Substitutions in a nanobody against a Eubacteriales ubiquitin-like domain

The target is a ubiquitin-like domain-containing protein from Eubacteriales: MILVDVYIPAVDQTYDFRLEESCCPDVITGEICEMAEQKEQMIPGKKEQLLLFDASTGRMLLRDRTLTENGVADGHLLIMV

The starting nanobody, numbered sequentially along its chain, is: QVQLQESGGGLVQAGGSLRLSCAASGRISSAVLIGWFRQAPGKEREFVATVFVSINLIVYADFVKGRFTLSRDNAKNMVYLQMNSLKPEDTAVYYCGAFFVVEPGGNSKLSKYWGQGTQVTVSS

Computed backbone of the complex, before any changes:
């Protein structure tokens, strides 16, 4: 399990996640979209087109790799656009 | 510490154009994200256009639909937003923002710096 924060500029919100290292980026974008819908917040764009950037490493996440294969570690900050 | 100063806002008719400028004090080249946000009365601030500095990737909000262009002049420490085909719904205060990563206690956190904002009003 790793703990990551995800900042979403579209709504200026940060969400905390505890995830298994074997998760793919689409798990994160999917969960954020579900939480935003439950809070009646709208995240512009289609969730399949959302991108995750690792602000801690300065690199964009590849969708076909796990979080750890992308270099995401405990305490990292991600940015979703 | 970074200070940001926007300029270029004003009143324009629908279909018109404006160019916003953001002058920064301090090194915005070390920011993780730099760009433009806006806030209309009674609404939350929303992003308009940003660049991920390390990979030089520019991302636009869906509502922009090719009407706005973000550009930078790193030598002058300036960020610009060219806004074309303006609509009344683009009426808002536009903010320049620069965001940095800091690591208090080993965890990455976002340190956000904002300008004072510039008003854009688009009449129908």

All structures and binding effects described here are computed, and none has been measured.

S108H, in the nanobody's CDR3, ranks about the same as the starting sequence. The serine hydrogen bonds to target S56, pairs backbone to backbone with target G75, and rests against target H76 and L77. Histidine keeps both hydrogen bonds and trades the L77 contact for packing against S56 and G75. The site apparently accepts a larger polar side chain without rewarding it, so the starting design remains the parent sequence, the one new substitutions are made on and compared with.

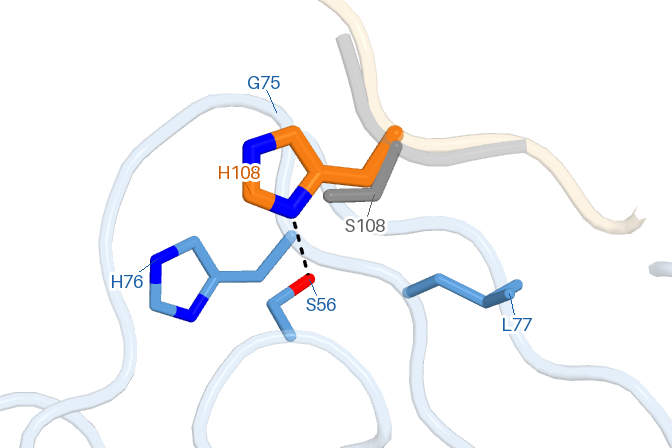
S108H with target S56, G75, H76 and L77, showing the old side chain in gray, the new one in orange and the target's residues in blue. Only one of the repeated predictions is pictured each time, with dashes for its possible hydrogen bonds; the text counts only contacts that most of the models share.

With S54M/S108Y/K109P, predicted affinity falls sharply. In CDR2, methionine lies against target F53 and G58 but cannot make the serine's hydrogen bond to the G58 backbone. In CDR3, Y108 still bonds to target S56 but loses the backbone pairing with G75, and proline gives up the salt bridge from K109 to target D5. Contacts also rearrange elsewhere. Losing these polar links together plausibly explains the drop, though their shares cannot be separated.

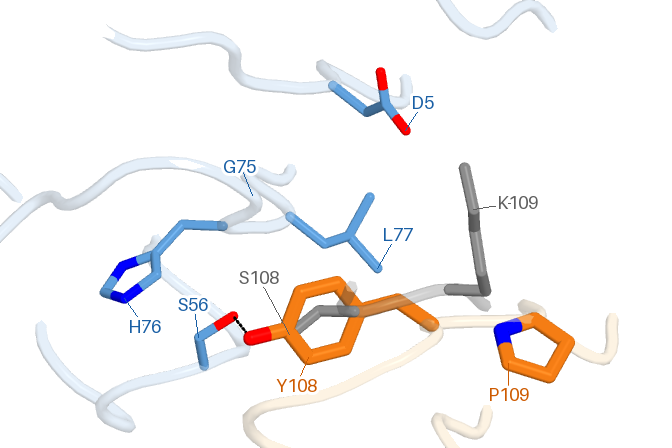
S108Y and K109P beside target D5, S56, G75, H76 and L77.

K109N alone is a poorer predicted binder than the parent sequence. The lysine's salt bridge to target D5 disappears, and the shorter, neutral asparagine only grazes D5 and L77. It seems to offer little in exchange, although one substitution cannot establish that the charge itself is needed.

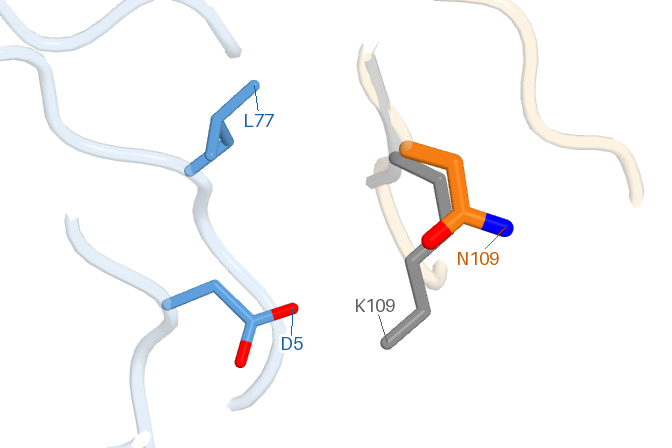
K109N next to target D5 and L77.

F52Y/F99R/L110P ranks far worse, and the model cannot place it reliably on the target. In the parent sequence, CDR2 residue F52 covers target F53, I79 and V81, while CDR3 residues F99 and L110 both meet target Y7, with L110 also reaching L77. The substitutions bring a hydroxyl, a charge and a backbone constraint into these largely nonpolar contacts. Any could be harmful, but there are no dependable new contacts to tell which.

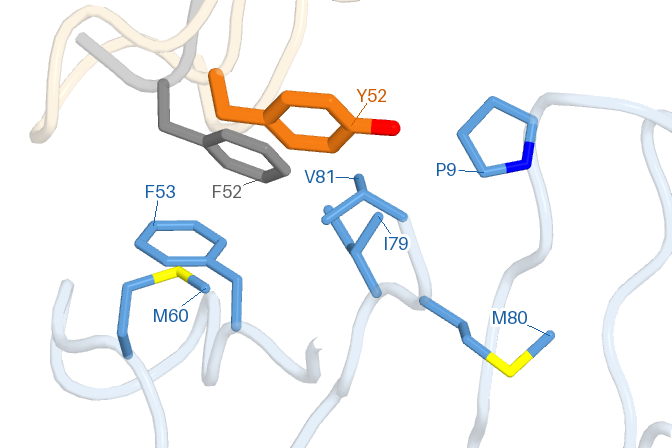
F52Y among target P9, F53, M60, I79, M80 and V81.

S54P/L110V/K112D is predicted to bind much more weakly, again without a trustworthy binding orientation. Proline lacks the hydroxyl of S54, and valine has less reach than leucine toward target Y7 and L77. CDR3 residue K112 normally lies along Y7 and forms a salt bridge with target D12, so aspartate there could replace attraction with repulsion.

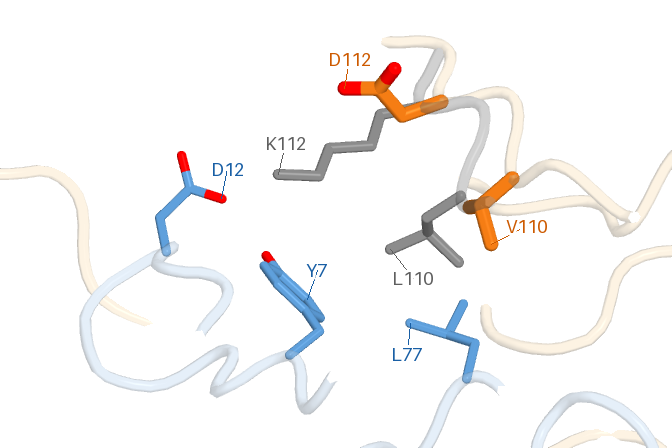
L110V and K112D laid onto the earlier design's pose, with target Y7, D12 and L77.

The modelled interaction gets much weaker with F52W/S54T/L110Q, and the complex is too uncertain to read contacts from. Threonine keeps a hydroxyl at 54, but tryptophan needs more room over target F53, I79 and V81, and glutamine puts a polar amide where leucine met Y7 and L77. Crowding and lost hydrophobic contact are both possible causes.

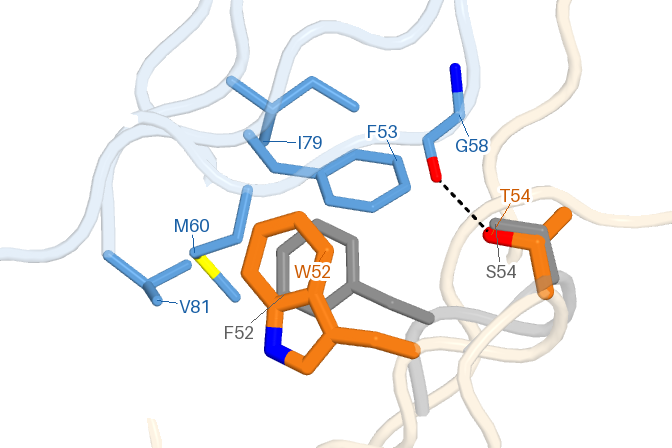
F52W and S54T near target F53, G58, M60, I79 and V81.

S54N/S108I/K112Y is a much poorer predicted binder, with no settled position on the target. All three replaced residues make polar contacts in the parent sequence, to target G58, S56 and D12 respectively. Asparagine changes the hydrogen bonding geometry, isoleucine has no polar side-chain group, and tyrosine has no positive charge, so the design may give up too many anchors at once.

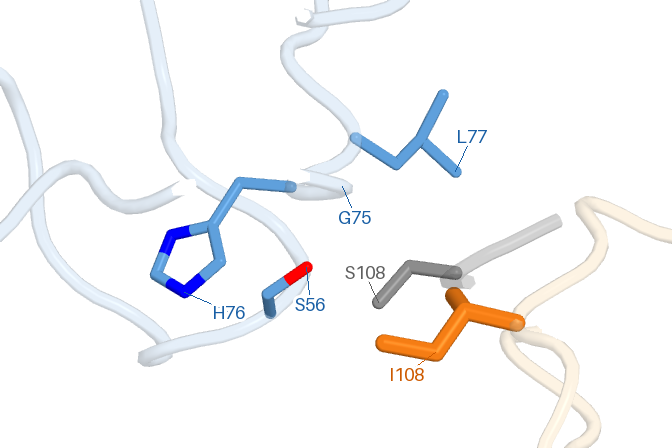
S108I alongside target S56, G75, H76 and L77.

For F52M/V101W/S108V, predicted affinity drops steeply and the docking becomes unreliable. Methionine swaps the ring at 52 for a flexible chain, and valine removes the hydroxyl at 108. CDR3 residue V101 sits against the small target residue A55, where a tryptophan might be hard to fit. None of these effects is isolated.

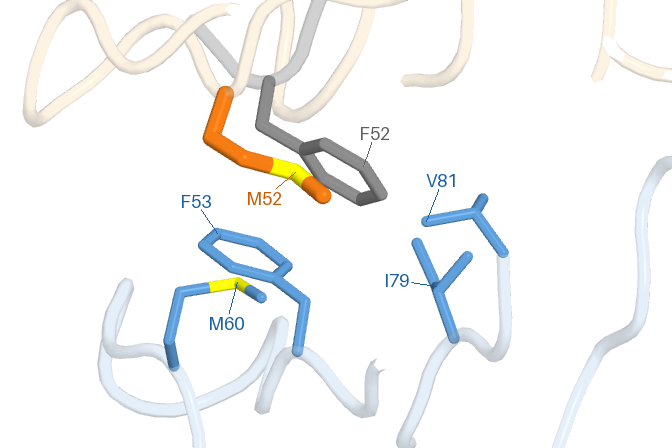
F52M with target F53, M60, I79 and V81.

F52Y/F99Y/K112R also ranks far below the parent sequence, and no credible complex emerges. These are conservative substitutions: the rings that meet target F53 and Y7 each gain a hydroxyl, and the partner of target D12 stays positive. Burying a hydroxyl without a hydrogen bond partner can be costly, but the contacts cannot confirm that explanation here.

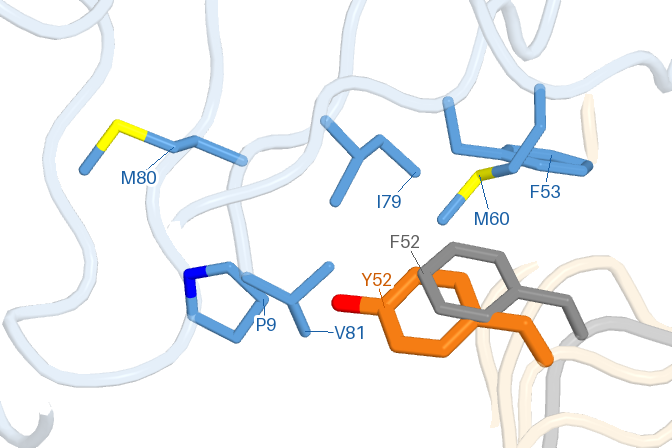
F52Y shown against target P9, F53, M60, I79, M80 and V81.

F52Y/L57N/K112N is predicted to bind far more weakly, and its placement is likewise uncertain. L57, in CDR2, only skims target L51 and M60 in the parent sequence, and asparagine makes that edge polar. N112 cannot form the salt bridge to target D12. All three designs containing F52Y have fared badly, which makes it suspect, but each also changes F99 or K112.

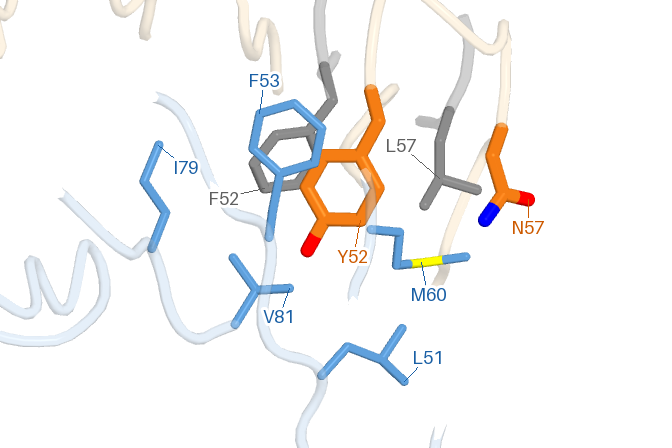
F52Y and L57N near target L51, F53, M60, I79 and V81.

S108G ranks worse. Glycine retains only a faint contact with target L77, losing the hydrogen bond to S56, the packing against H76 and even the backbone pairing with G75. Since histidine kept both bonds and ranked level, a reasonable inference is that a polar side chain here helps hold the loop in place, while glycine leaves it too flexible.

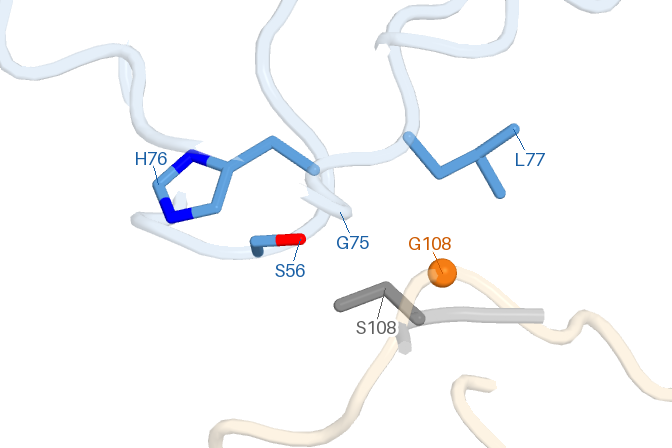
S108G beside target S56, G75, H76 and L77.

K109I leaves predicted affinity essentially unchanged, and the parent sequence stays. The salt bridge to target D5 is gone, and isoleucine only brushes target L77. That bridge is therefore dispensable in the model, and its loss cannot fully explain K109N. Isoleucine may suit the local backbone or the nonpolar neighbor better than asparagine does, but the contacts do not settle it.

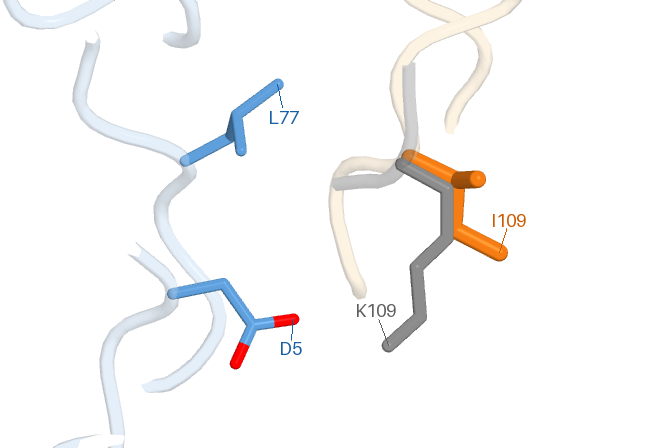
K109I next to target D5 and L77.

L110H alone makes the modelled interaction much weaker. Histidine still meets target L77 but loses Y7. The disturbance spreads: nanobody S108 loses its hydrogen bonds to target S56 and G75, and framework residue F47 leaves target A10. This suggests that the leucine both fills a hydrophobic site and positions the surrounding CDR3, which fits the poor ranks of the designs with proline, valine or glutamine here.

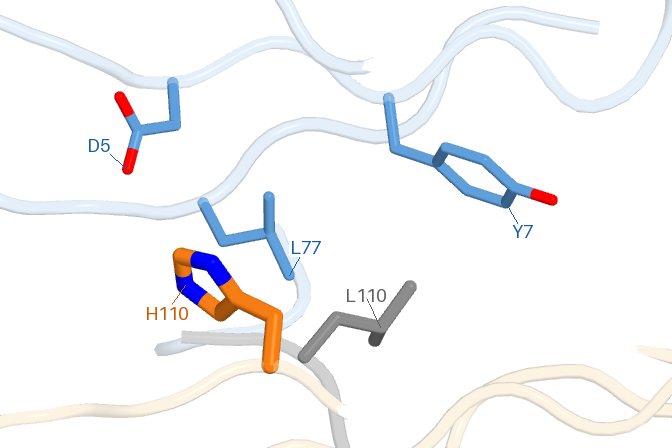
L110H with target D5, Y7 and L77.

F52L/S54A/V101R is a poorer predicted binder. L52 keeps target F53 and I79 but no longer reaches V81, and A54 loses the hydrogen bond to target G58. R101 moves from target A55 to hydrogen bond with S56, while nanobody S108 loses its bonds to S56 and G75, so the arginine may be displacing it. Nanobody L57 gains contact with target M60. The lost hydrogen bonds could account for the decline, leaving the effect of L52 itself open.

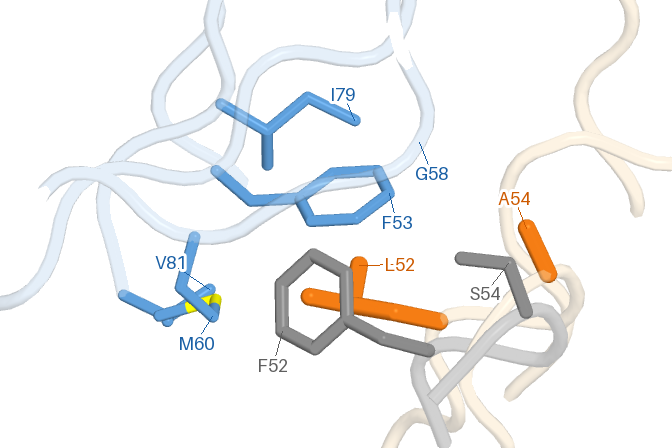
F52L and S54A near target F53, G58, M60, I79 and V81.

With N107R, in CDR3, predicted affinity rises. The asparagine makes only glancing contact with target G75, whereas the longer arginine lies against it. The gain plausibly comes from this added packing beside the S108 anchor. Target D74 is nearby and might favor a positive charge, but no salt bridge is seen. N107R is carried forward in the new parent sequence.

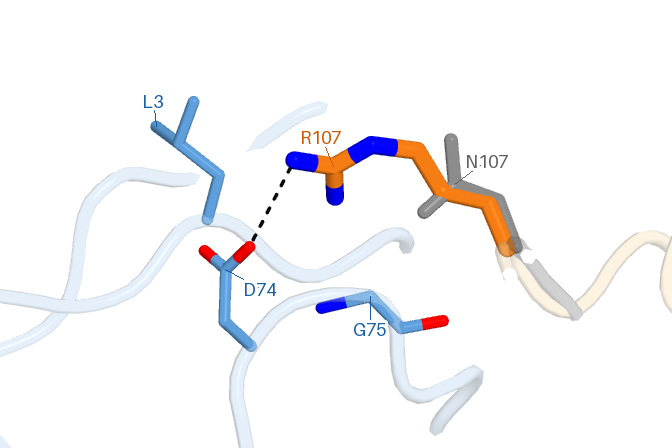
N107R beside target L3, D74 and G75.

L33N/F99I/V101I ranks worse than this new parent sequence. The nanobody shifts on the target: CDR1 residue 33 leaves I79 and only grazes F53 and M60, residue 99 moves from Y7 to M60, and residue 101 leaves A55 for a marginal contact with L51. Nanobody F47, S54 and V59 also lose packing against target P9, G58 and V81. The ring of F99 may help set the orientation, though any of the three substitutions could cause the shift.

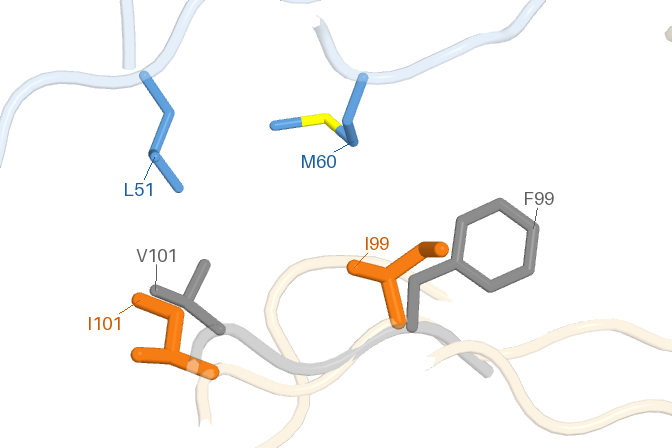
F99I and V101I with target L51 and M60, the old binder laid onto the new pose.

L33F/V59L/R107I is predicted to bind much more weakly. F33 adds target Y7 and P9 to its contact with I79, and L59, in CDR2, adds target L51 to V81. Meanwhile I107 keeps little contact with target G75, and nanobody F47 and S54 lose their packing against P9 and G58. The larger side chains may prop the interface apart just as the arginine's benefit is removed. Touching more target residues need not mean a better fit.

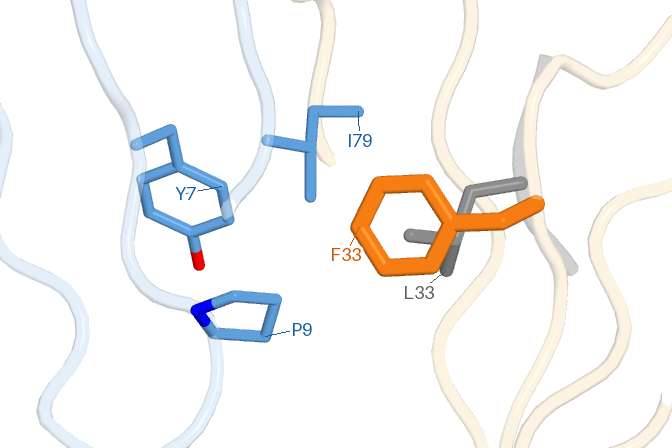
L33F against target Y7, P9 and I79.

L33A/F52L/I55V is predicted to bind more tightly and becomes the parent sequence. All three side chains shrink. A33 loses target I79, L52 keeps only target F53, and V55, in CDR2, retains the isoleucine's contacts with F53 and M60. Nanobody V32 and F37 lose contact with target F53 and P9, but L57 settles against target M60 and framework residue D62 reaches target P44. Less bulk may let the nanobody seat differently, although the contacts do not clearly explain the gain. F52L also appeared in a design that ranked worse, so the credit belongs to the combination.

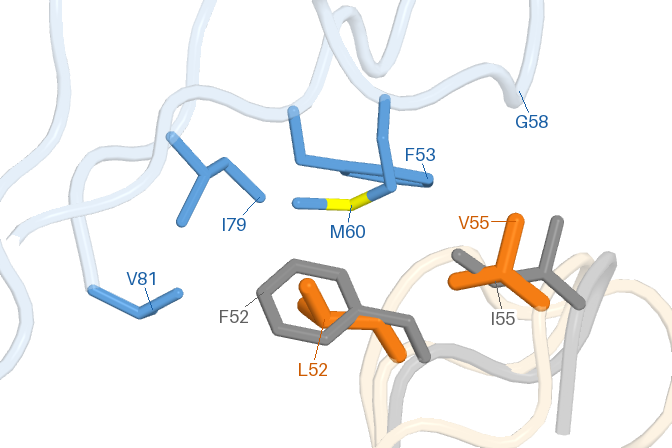
F52L and I55V near target F53, G58, M60, I79 and V81.

The best design overall carries L33A/F52L/I55V/N107R. It ranks far better than the starting nanobody and has a confidently modelled interface.

Its sequence is: QVQLQESGGGLVQAGGSLRLSCAASGRISSAVAIGWFRQAPGKEREFVATVLVSVNLIVYADFVKGRFTLSRDNAKNMVYLQMNSLKPEDTAVYYCGAFFVVEPGGRSKLSKYWGQGTQVTVSS

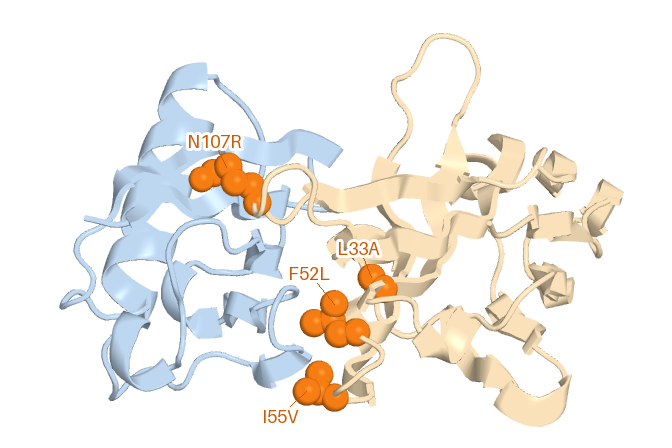
The whole final complex, with the target in pale blue, the nanobody in pale orange and the side chains that differ from the start as orange spheres.

The predictions favor a binder that covers two largely hydrophobic areas on this target's strands. Target Y7 and L77 are met by CDR3, where leucine at 110 has the clearest support and phenylalanine at 99 is worth keeping. Target F53, M60 and V81 are met by CDR2, where moderately sized aliphatic residues at 52, 55, 57 and 59 do well together with a small alanine at 33.

Around those areas, the predictions favor serine or histidine at 108 to hold target S56 and G75, and arginine at 107 to lie against G75. Serine at 54, bonding to the target G58 backbone, and lysine at 112, pairing with target D12, also look worth keeping, though both were only changed in combinations. The salt bridge to target D5 is optional, since position 109 accepts isoleucine, but asparagine ranks worse. The substitutions most clearly disfavored are histidine at 110 and glycine at 108. On the less certain evidence of combined substitutions, the predictions also argue against tyrosine or tryptophan at 52, extra bulk at 33 or 101, and removing several polar anchors at once.